# Tuning a nanobody against a DUF4352 domain-containing protein

The target is a DUF4352 domain-containing protein from Bacteroidota.

Target sequence: MVPAAQGYVKISRDDNKNYAIQIEIKNLAESTRLHPPKAAYVVWMETTDNGTKNLGNLKSSSGFFTSGLTGTLEAVTPFKPKRVFITAEDRSNINYPGTQAVLSTKTF

Starting nanobody, numbered sequentially rather than by an antibody scheme: EVQLVESGGGLVQPGGSLRLSCAASGRTSSIQAVGWFRQAPGQEREFVALIFWISGSTDYSDSAKGRFTISRDNAKNTVYLQMNSLKPEDTGVYFCAAKLFNSDVDAYWGQGTQVTVSS

The predicted pose of the binder on its target:
């Protein structure tokens, strides 16, 4: 659990009627500083009829902007998102989320 | 690729105010954040203020806090820097910069607008 992290999600339809999902997480500790340390933060999307999808890893937005660690992701999917949540994981190319949830949205 | 054009610079007396504008065009739907930076002659470019596009969260340098306000108008794809209580040390070229989601480019930069604070 990473207390004090704050997450923002924007969902829109693109020109091809896919869903564009933009995610910004602020005040997020590096995954390697968790207990136990983790390799990545993975973003998941629940769907109504197509299960839970791995949308990809949060990417660090450091260097150019000097305040706190910010994790971001932009993804495109044909499936309608029901909920988005983030876990800390030992590896990124997994089909099912582990148990260490970090943040979750409400149902859209 | 996004293009940025700054405007609103000029000559102002100490204690005065200016509002800078940064108009964005191109792939503006993928903007993650926009910031203002400044550079005085002989100095390195320094961070002034930043606004995140989704959350609207802002961040400021110590020298800007309490005097400068960054804001945006999404309908015009424009970011503003309201500068109040200007001091001679605020003199410099002010650049806006944008970071986009999923871009290999660290930031897209405008050409800059001159701000001169002088009695």
């Amino acid at each position: 659990m990473v207390p004090a992290a704050q997450g923002y999600v924007k969902i829109s339809r693109d020109d091809n009627k896919n869903y564009a999902i933009q995610i910004e997480i602020k005040n997020l500790a590096e995954s390697t500083r968790l207990h136990p340390p983790k390799a990545a933060y993975v973003v998941w999307m629940e769907t109504t009829d197509n299960g839970t999808k791995n949308l990809g890893n949060l990417k660090s937005s450091s260097g150019f902007f000097t305040s706190g660690l910010t994790g971001t992701l932009e993804a495109v999917t044909p499936f309608k998102p029901k909920r988005v949540f983030i876990t800390a994981e030992d590896r990124s190319n997994i089909n099912y989320p582990g148990t260490q949830a970090v943040l979750s949205t409400k149902t859209f | 690729e996004v293009q940025l054009v700054e405007s609103g610079g000029g000559l102002v007396q100490p204690g005065g105010s200016l509002r800078l504008s940064c108009a964005a065009s191109g792939r503006t739907s993928s903007i993650q954040a926009v910031g203002w930076f400044r550079q005085a002659p002989g100095q390195e470019r320094e961070f002034v203020a930043l606004i995140f596009w989704i959350s609207g969260s802002t961040d400021y340098s110590d020298s800007a806090k309490g005097r400068f306000t960054i804001s945006r108008d999404n309908a015009k794809n424009t970011v503003y820097l309201q500068m109040n209580s200007l001091k001679p040390e605020d003199t410099g070229v002010y650049f806006c910069a944008a970071k986009l989601f999923n871009s290999d480019v660290d930031a897209y930069w405008g050409q800059g607008t001159q701000v001169t604070v002088s009695s």

Every structure and binding outcome described here is a computational prediction, not a measurement.

## 1. Q32Y+W53L

In the starting binder, Gln32 of CDR1 hydrogen-bonds to target Ser61 and rests against Thr72, while Trp53 of CDR2 has no steady partner. How does Q32Y+W53L affect binding?

Favourably: predicted binding improves, and this mutant becomes the parent sequence, the design on which further mutations are made. Tyr32 keeps the contact with target Thr72, Leu53 grazes target Glu24, and the backbone of binder Ser103 gains a hydrogen bond to target Lys59. Either mutation could be responsible.

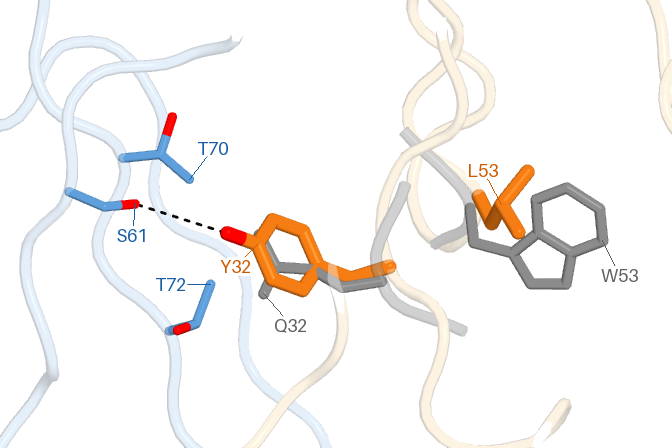
Q32Y+W53L near target Ser61, Thr70 and Thr72, with old side chains gray, new ones orange and target residues blue. The close-ups each come from a single predicted structure, whose polar contacts are dashed; some don't hold up in repeat predictions, and the text doesn't count them.

## 2. I54N

Binder Ile54, in CDR2, lies against target Tyr8, Lys10 and Gln22. What is the likely effect of I54N?

A gain in predicted binding, so the mutation is carried forward. Asn54 still meets Tyr8 and Lys10, and now hydrogen-bonds to Gln22. Asparagine is close to isoleucine in size, but its amide probably suits the polar end of glutamine better than a hydrocarbon does.

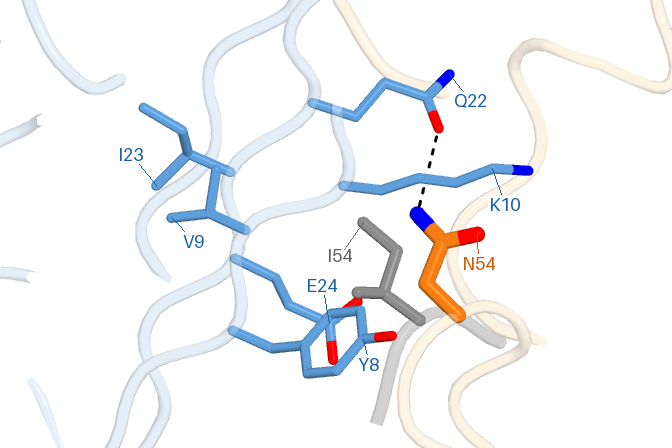
I54N among target Tyr8, Lys10, Gln22 and Glu24.

## 3. F101L

Binder Phe101, in CDR3, covers Gln22, Thr72, Leu73 and Glu74 on the target's strands. Can the F101L mutant out-bind the parent sequence?

No, it is predicted to fall far short, and Phe101 stays. The mutant cannot be placed reliably on the target. Leucine is also hydrophobic, so this patch seems to need the breadth and flatness of the ring.

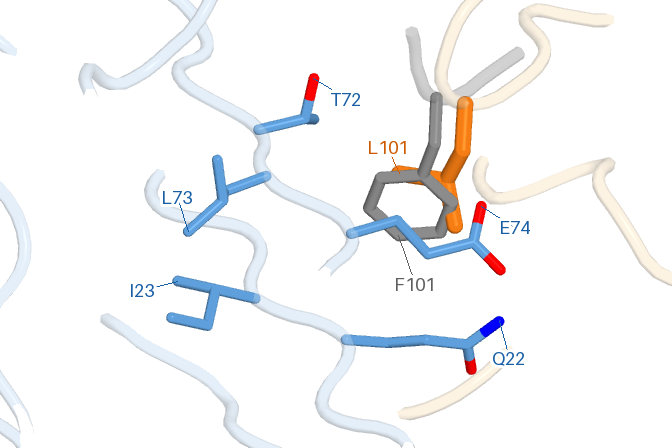
F101L beside target Gln22, Thr72, Leu73 and Glu74.

## 4. N54L

Binder Asn54 touches target Tyr8 and Lys10 and hydrogen-bonds to Gln22. Does N54L make the binder less sticky toward the target?

Yes, it is predicted to be less sticky, and Asn54 is retained. Leu54 touches the same residues and reaches target Glu24, but cannot form the hydrogen bond. With both leucine and isoleucine trailing asparagine, polar pairing appears to matter more here than added hydrophobic contact.

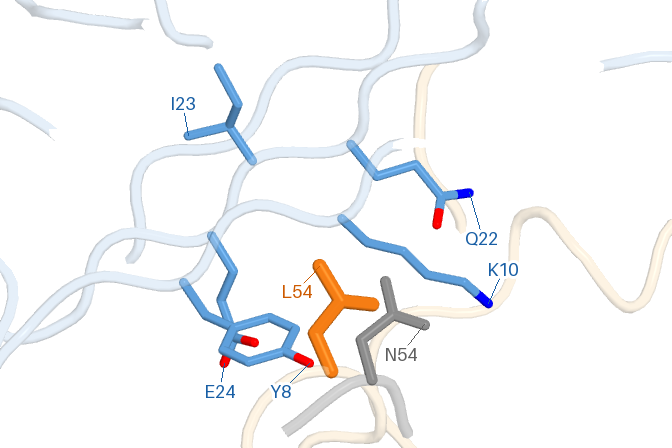
N54L with target Tyr8, Lys10, Gln22 and Glu24.

## 5. S57Y+K99Y

Ser57 in CDR2 hydrogen-bonds to target Lys26, and Lys99 in CDR3 leans on target Phe64. Is S57Y+K99Y tolerated without loss of affinity?

No, predicted affinity drops sharply, and the pair is discarded. No dependable model of the complex emerges. A rigid ring may fit poorly where flexible lysine lies beside Phe64, but the two mutations cannot be judged separately.

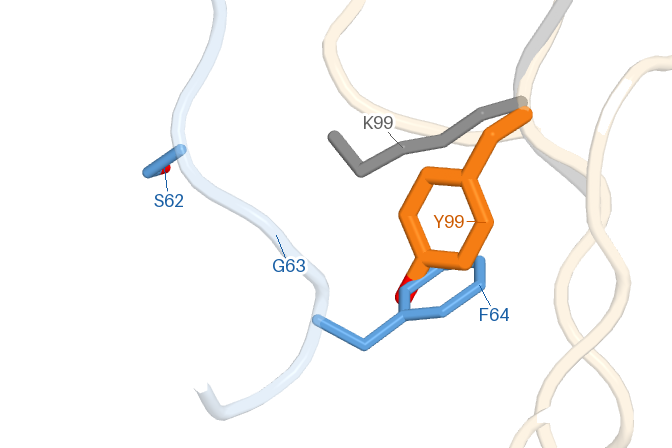
K99Y near target Ser62, Gly63 and Phe64, with the mutant superimposed on the parent's pose.

## 6. F52M

Binder Phe52, in CDR2, sits against target Glu24 and Lys26. What does F52M do to binding?

The effect is neutral: predicted binding is about the same, and the parent sequence stands. Met52 keeps Glu24 but loses Lys26. Elsewhere, binder Asn54 gains a hydrogen bond to Glu24, while binder Lys99 reaches target Phe65 and replaces binder Tyr32 in bonding to target Ser61. These shifts may offset one another, or phenylalanine may offer little to such charged neighbours.

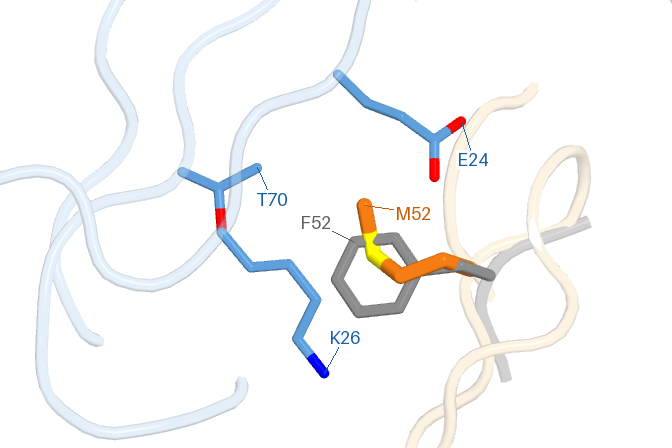
F52M beside target Glu24, Lys26 and Thr70.

## 7. Y32N

In the parent sequence, Tyr32 hydrogen-bonds to target Ser61 and lies on Thr72. What is Y32N likely to do?

A loss in binding is predicted, so Tyr32 remains. Asn32 trades those contacts for a hydrogen bond to target Glu24. New backbone hydrogen bonds, from binder Asn54 to target Tyr8 and binder Phe101 to target Thr72, do not make up the difference. The ring's reach and packing surface are probably missed.

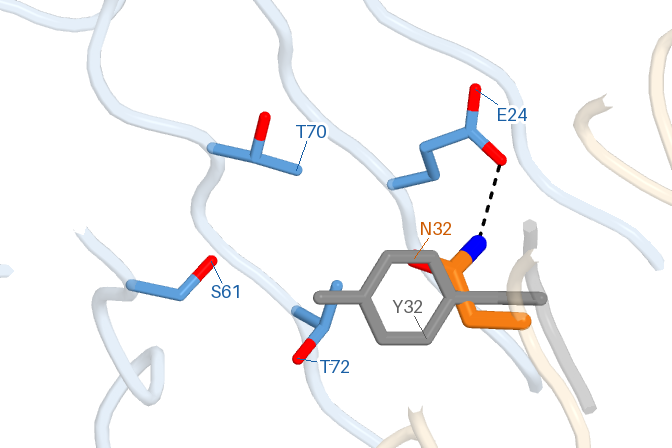
Y32N among target Glu24, Ser61, Thr70 and Thr72.

## 8. N102K

Binder Asn102, in CDR3, hydrogen-bonds to the backbone of target Glu74. Can the N102K mutant bind more tightly than the parent sequence?

No, it falls short in the prediction and is set aside. Lys102 rests against Glu74 without the backbone bond or a salt bridge, and binder Ser30 loses its own hydrogen bond to Glu74. A nearby opposite charge seems a poor substitute for a short, well-placed amide.

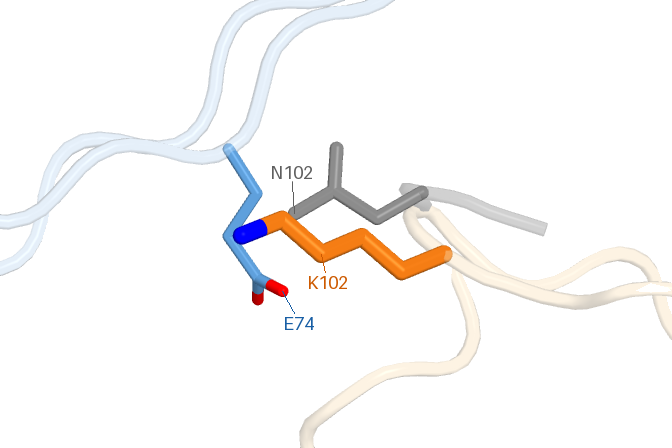
N102K next to target Glu74.

## 9. V34A+N54S

Val34 in CDR1 only brushes target Phe64, while binder Asn54 engages target Tyr8, Lys10 and Gln22. With V34A+N54S, does the binder become less sticky?

Yes, much less sticky by prediction, and neither mutation is kept. Ala34 makes no lasting contact, and Ser54 holds only Tyr8. Hydrogen bonds to target Glu74 and Ser61 also vanish, and contacts around target Phe65 rearrange. Serine may be too short to reach Gln22, though shrinking Val34 could also unsettle the nanobody's own packing.

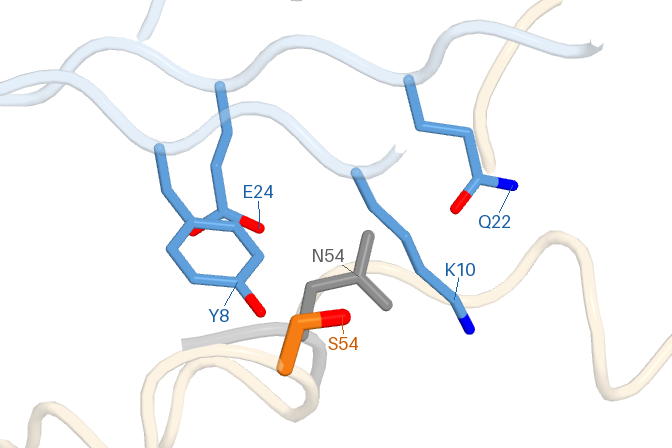
N54S with target Tyr8, Lys10, Gln22 and Glu24.

## 10. Y32E+K99Y

Binder Tyr32 contacts target Ser61 and Thr72, and binder Lys99 lies along target Phe64. Can the binder take Y32E+K99Y without losing affinity?

No, the predicted loss is large, and the parent sequence is unchanged. There is no trustworthy bound arrangement to inspect. Both mutants containing K99Y behave this way, which casts suspicion on it without isolating it. Glu32 might also be repelled by target Glu24.

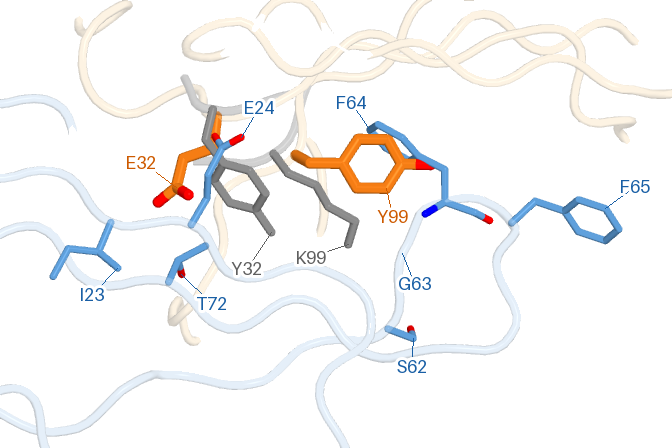
Y32E+K99Y overlaid on the parent's pose, near target Glu24, Phe64, Phe65 and Thr72.

## 11. S29Q

Binder Ser29, in CDR1, hydrogen-bonds through its backbone to target Gln22. How does binding respond to S29Q?

Predicted binding is essentially unaltered, and Ser29 stays. Gln29 makes the same bond, probably because a backbone interaction asks little of the side chain. Contacts with target Ser61, Phe64 and Phe65 shift with no clear net effect.

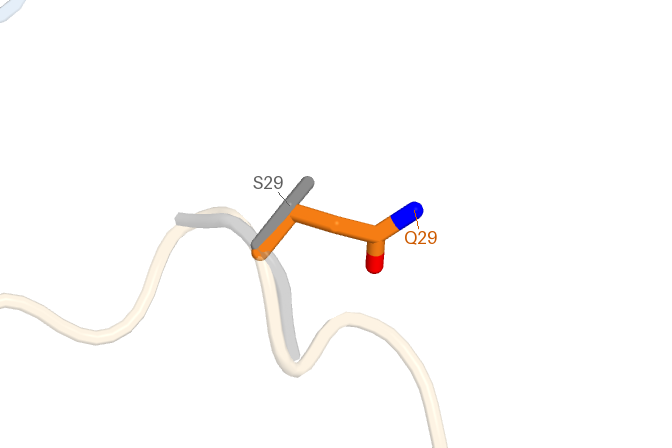
S29Q, with no target residue close enough to be drawn.

## 12. F52R+S57W

Binder Phe52 rests on target Glu24 and Lys26, and binder Ser57 hydrogen-bonds to that same lysine. What is the likely effect of F52R+S57W?

A gain in binding is predicted, and this mutant becomes the parent sequence. Arg52 keeps the old contacts, forms a salt bridge with Glu24, hydrogen-bonds to target Thr70 and touches target Phe65. Trp57 spreads across target Gln6, Gly7, Tyr8 and Lys26. Binder Tyr32 and Ala33 also meet Phe65, although Tyr32 gives up its bond to target Ser61. Charge pairing and broader coverage of the strands are both plausible causes, and neither mutation is tested alone.

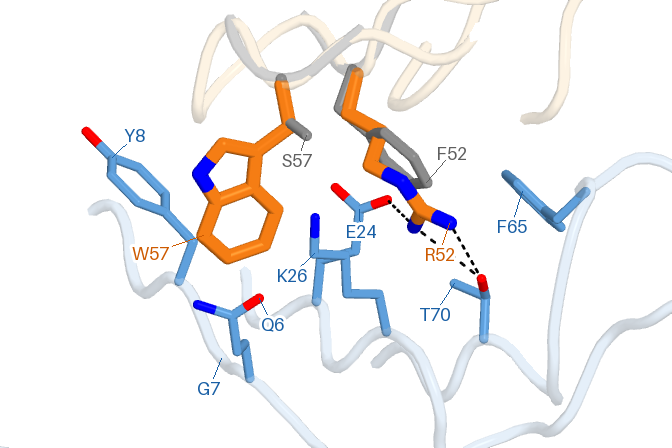
F52R+S57W against target Gln6, Gly7, Tyr8, Glu24, Lys26, Phe65 and Thr70.

## 13. R52W+W57S

Binder Arg52 pairs with target Glu24 and Thr70, while binder Trp57 covers target Gln6 through Tyr8 and Lys26. Can the R52W+W57S mutant out-bind the parent sequence?

No, its predicted binding is far weaker, and it is dropped. Trp52 touches Glu24, Lys26 and Thr70 without a salt bridge or hydrogen bond, and Ser57 offers only a hydrogen bond to Lys26. Bulk at position 52 apparently cannot replace the combination of a charge there and a large ring at 57.

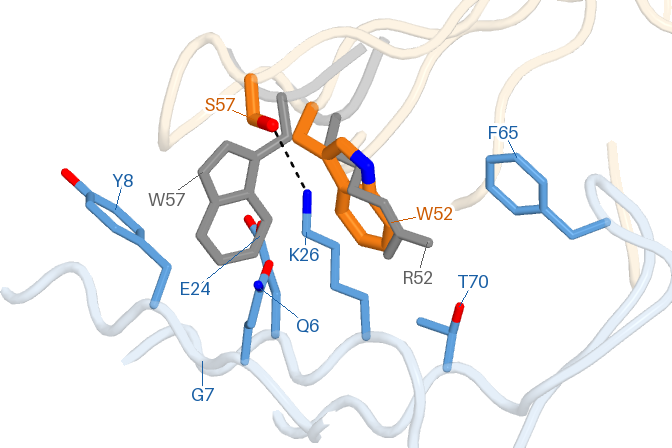
R52W+W57S near target Gln6, Tyr8, Glu24, Lys26 and Thr70.

## 14. S29F+W57S

The backbone of binder Ser29 bonds to target Gln22, and binder Trp57 lies over target Gln6, Gly7, Tyr8 and Lys26. Does S29F+W57S loosen the binder's grip?

Yes, the predicted grip is much weaker, so the parent sequence stands. Neither Phe29 nor Ser57 keeps a stable contact, and binder Asp59 loses its hydrogen bond to target Thr66. Another large loss involving W57S suggests that the tryptophan matters, though bulky Phe29 may share the blame.

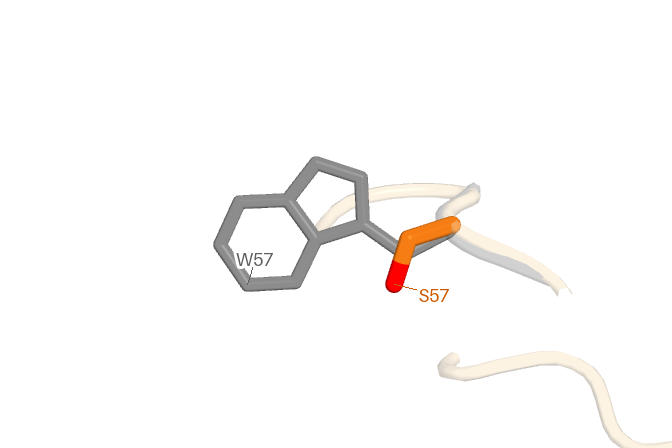
W57S with the parent binder laid onto the mutant's pose, and no target residue near enough to be drawn.

## 15. S103H

Binder Ser103, in CDR3, makes a backbone hydrogen bond to target Lys59. Is S103H tolerated with affinity intact?

No, predicted affinity falls, and Ser103 is kept. His103 has no persistent contact with the target, although binder Asn102 now lies against target Glu74. The larger side chain may shift the loop, so even a backbone bond can depend on the residue that carries it.

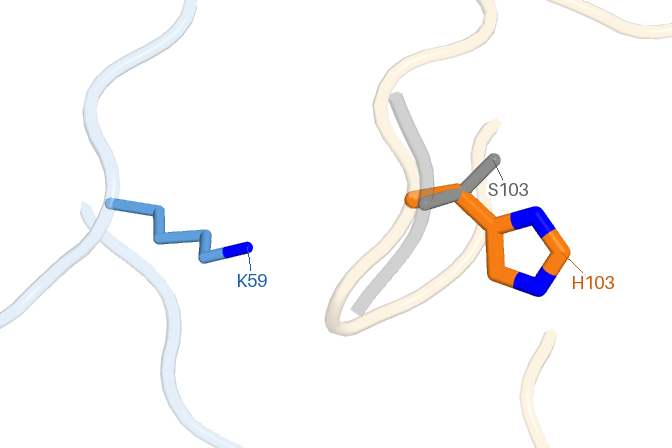
S103H beside target Lys59.

## 16. G35S+F101L

Gly35 in CDR1 scarcely reaches target Phe64, while binder Phe101 sits on target Gln22 and Thr72 through Glu74. How does G35S+F101L affect binding?

Very unfavourably: predicted binding suffers greatly, and the mutant is rejected. Its position on the target is too uncertain to read contacts from. F101L alone does similar harm in an earlier parent sequence, so it probably suffices to explain this loss. The effect of G35S remains unknown.

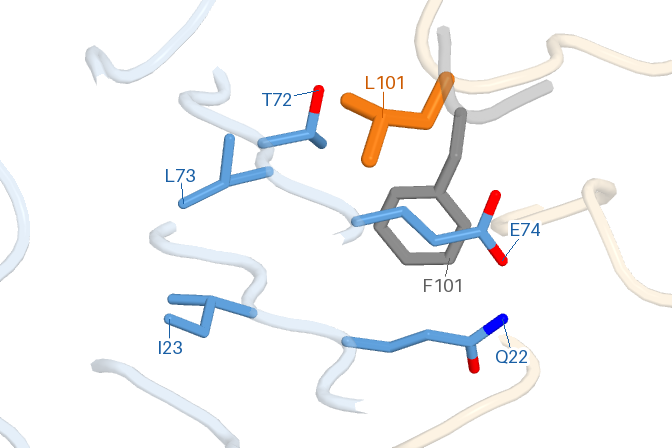
F101L near target Gln22, Thr72, Leu73 and Glu74, with the mutant placed in the parent's pose.

## 17. K99R

Binder Lys99 now hydrogen-bonds to target Ser61 and lies against target Phe64 and Phe65. What is K99R likely to do?

It is predicted to weaken binding, so Lys99 stays. Arg99 keeps Phe64, loses Phe65 and bonds to the backbone of target Ser62 instead of to Ser61. Binder Tyr32 and Arg52 also lose Phe65, and binder Asp59 loses its bond to target Thr66, though binder Asn102 gains one to target Glu74. Since the charge is unchanged, arginine's longer, broader shape probably disturbs the fit around this target loop.

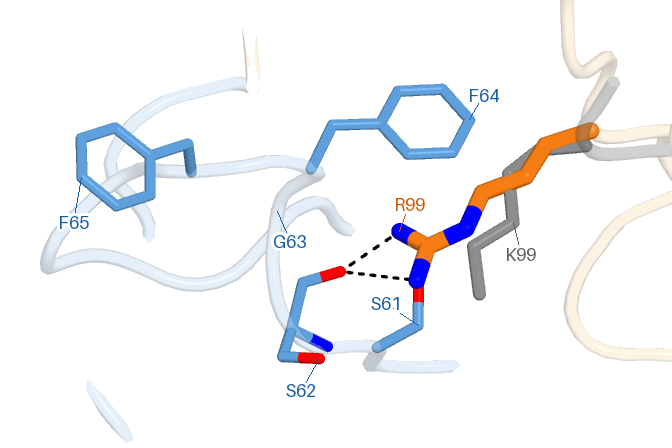
K99R along target Ser61, Ser62, Gly63, Phe64 and Phe65.

## What this target wants from a binder

The best design carries Q32Y+F52R+W53L+I54N+S57W. It is predicted to bind far better than the starting nanobody, and its interface is modelled with confidence.

Final sequence: EVQLVESGGGLVQPGGSLRLSCAASGRTSSIYAVGWFRQAPGQEREFVALIRLNSGWTDYSDSAKGRFTISRDNAKNTVYLQMNSLKPEDTGVYFCAAKLFNSDVDAYWGQGTQVTVSS

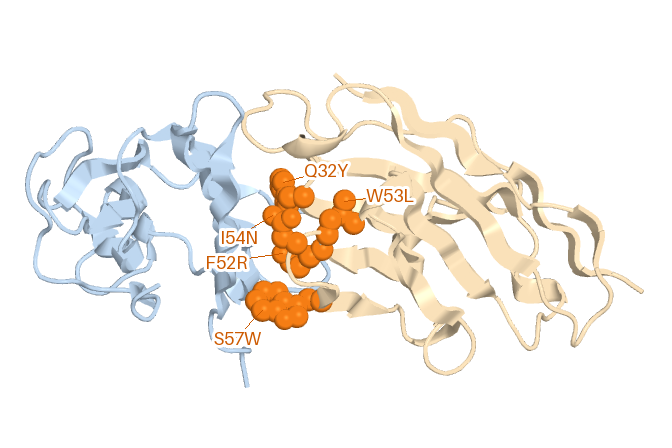
The final complex, with the target pale blue, the binder pale orange and the side chains that differ from the start as orange spheres.

On the target's strands, the predictions favor broad rings alongside well-matched polar groups. Binder Phe101, over target Gln22 and Thr72 through Glu74, is the clearest requirement. Binder position 54 does best with an amide that reaches Gln22, and position 102 with one that reaches the Glu74 backbone. A positive Arg52 facing target Glu24 and a large Trp57 over target Gln6 through Tyr8 are favored as a pair.

Around the target loop bearing Phe64 and Phe65, the predictions favor an aromatic Tyr32 and a slender Lys99 on the binder. Binder Ala33, Phe37, Leu50 and Ala97 supply hydrophobic contact there, though none is varied. A small Ser103 preserves the binder's backbone bond to target Lys59.

The predictions argue against leucine at binder position 101, aliphatic side chains at 54, asparagine at 32, arginine at 99, lysine at 102 and histidine at 103. K99Y and W57S also look risky, although each appears only alongside another mutation.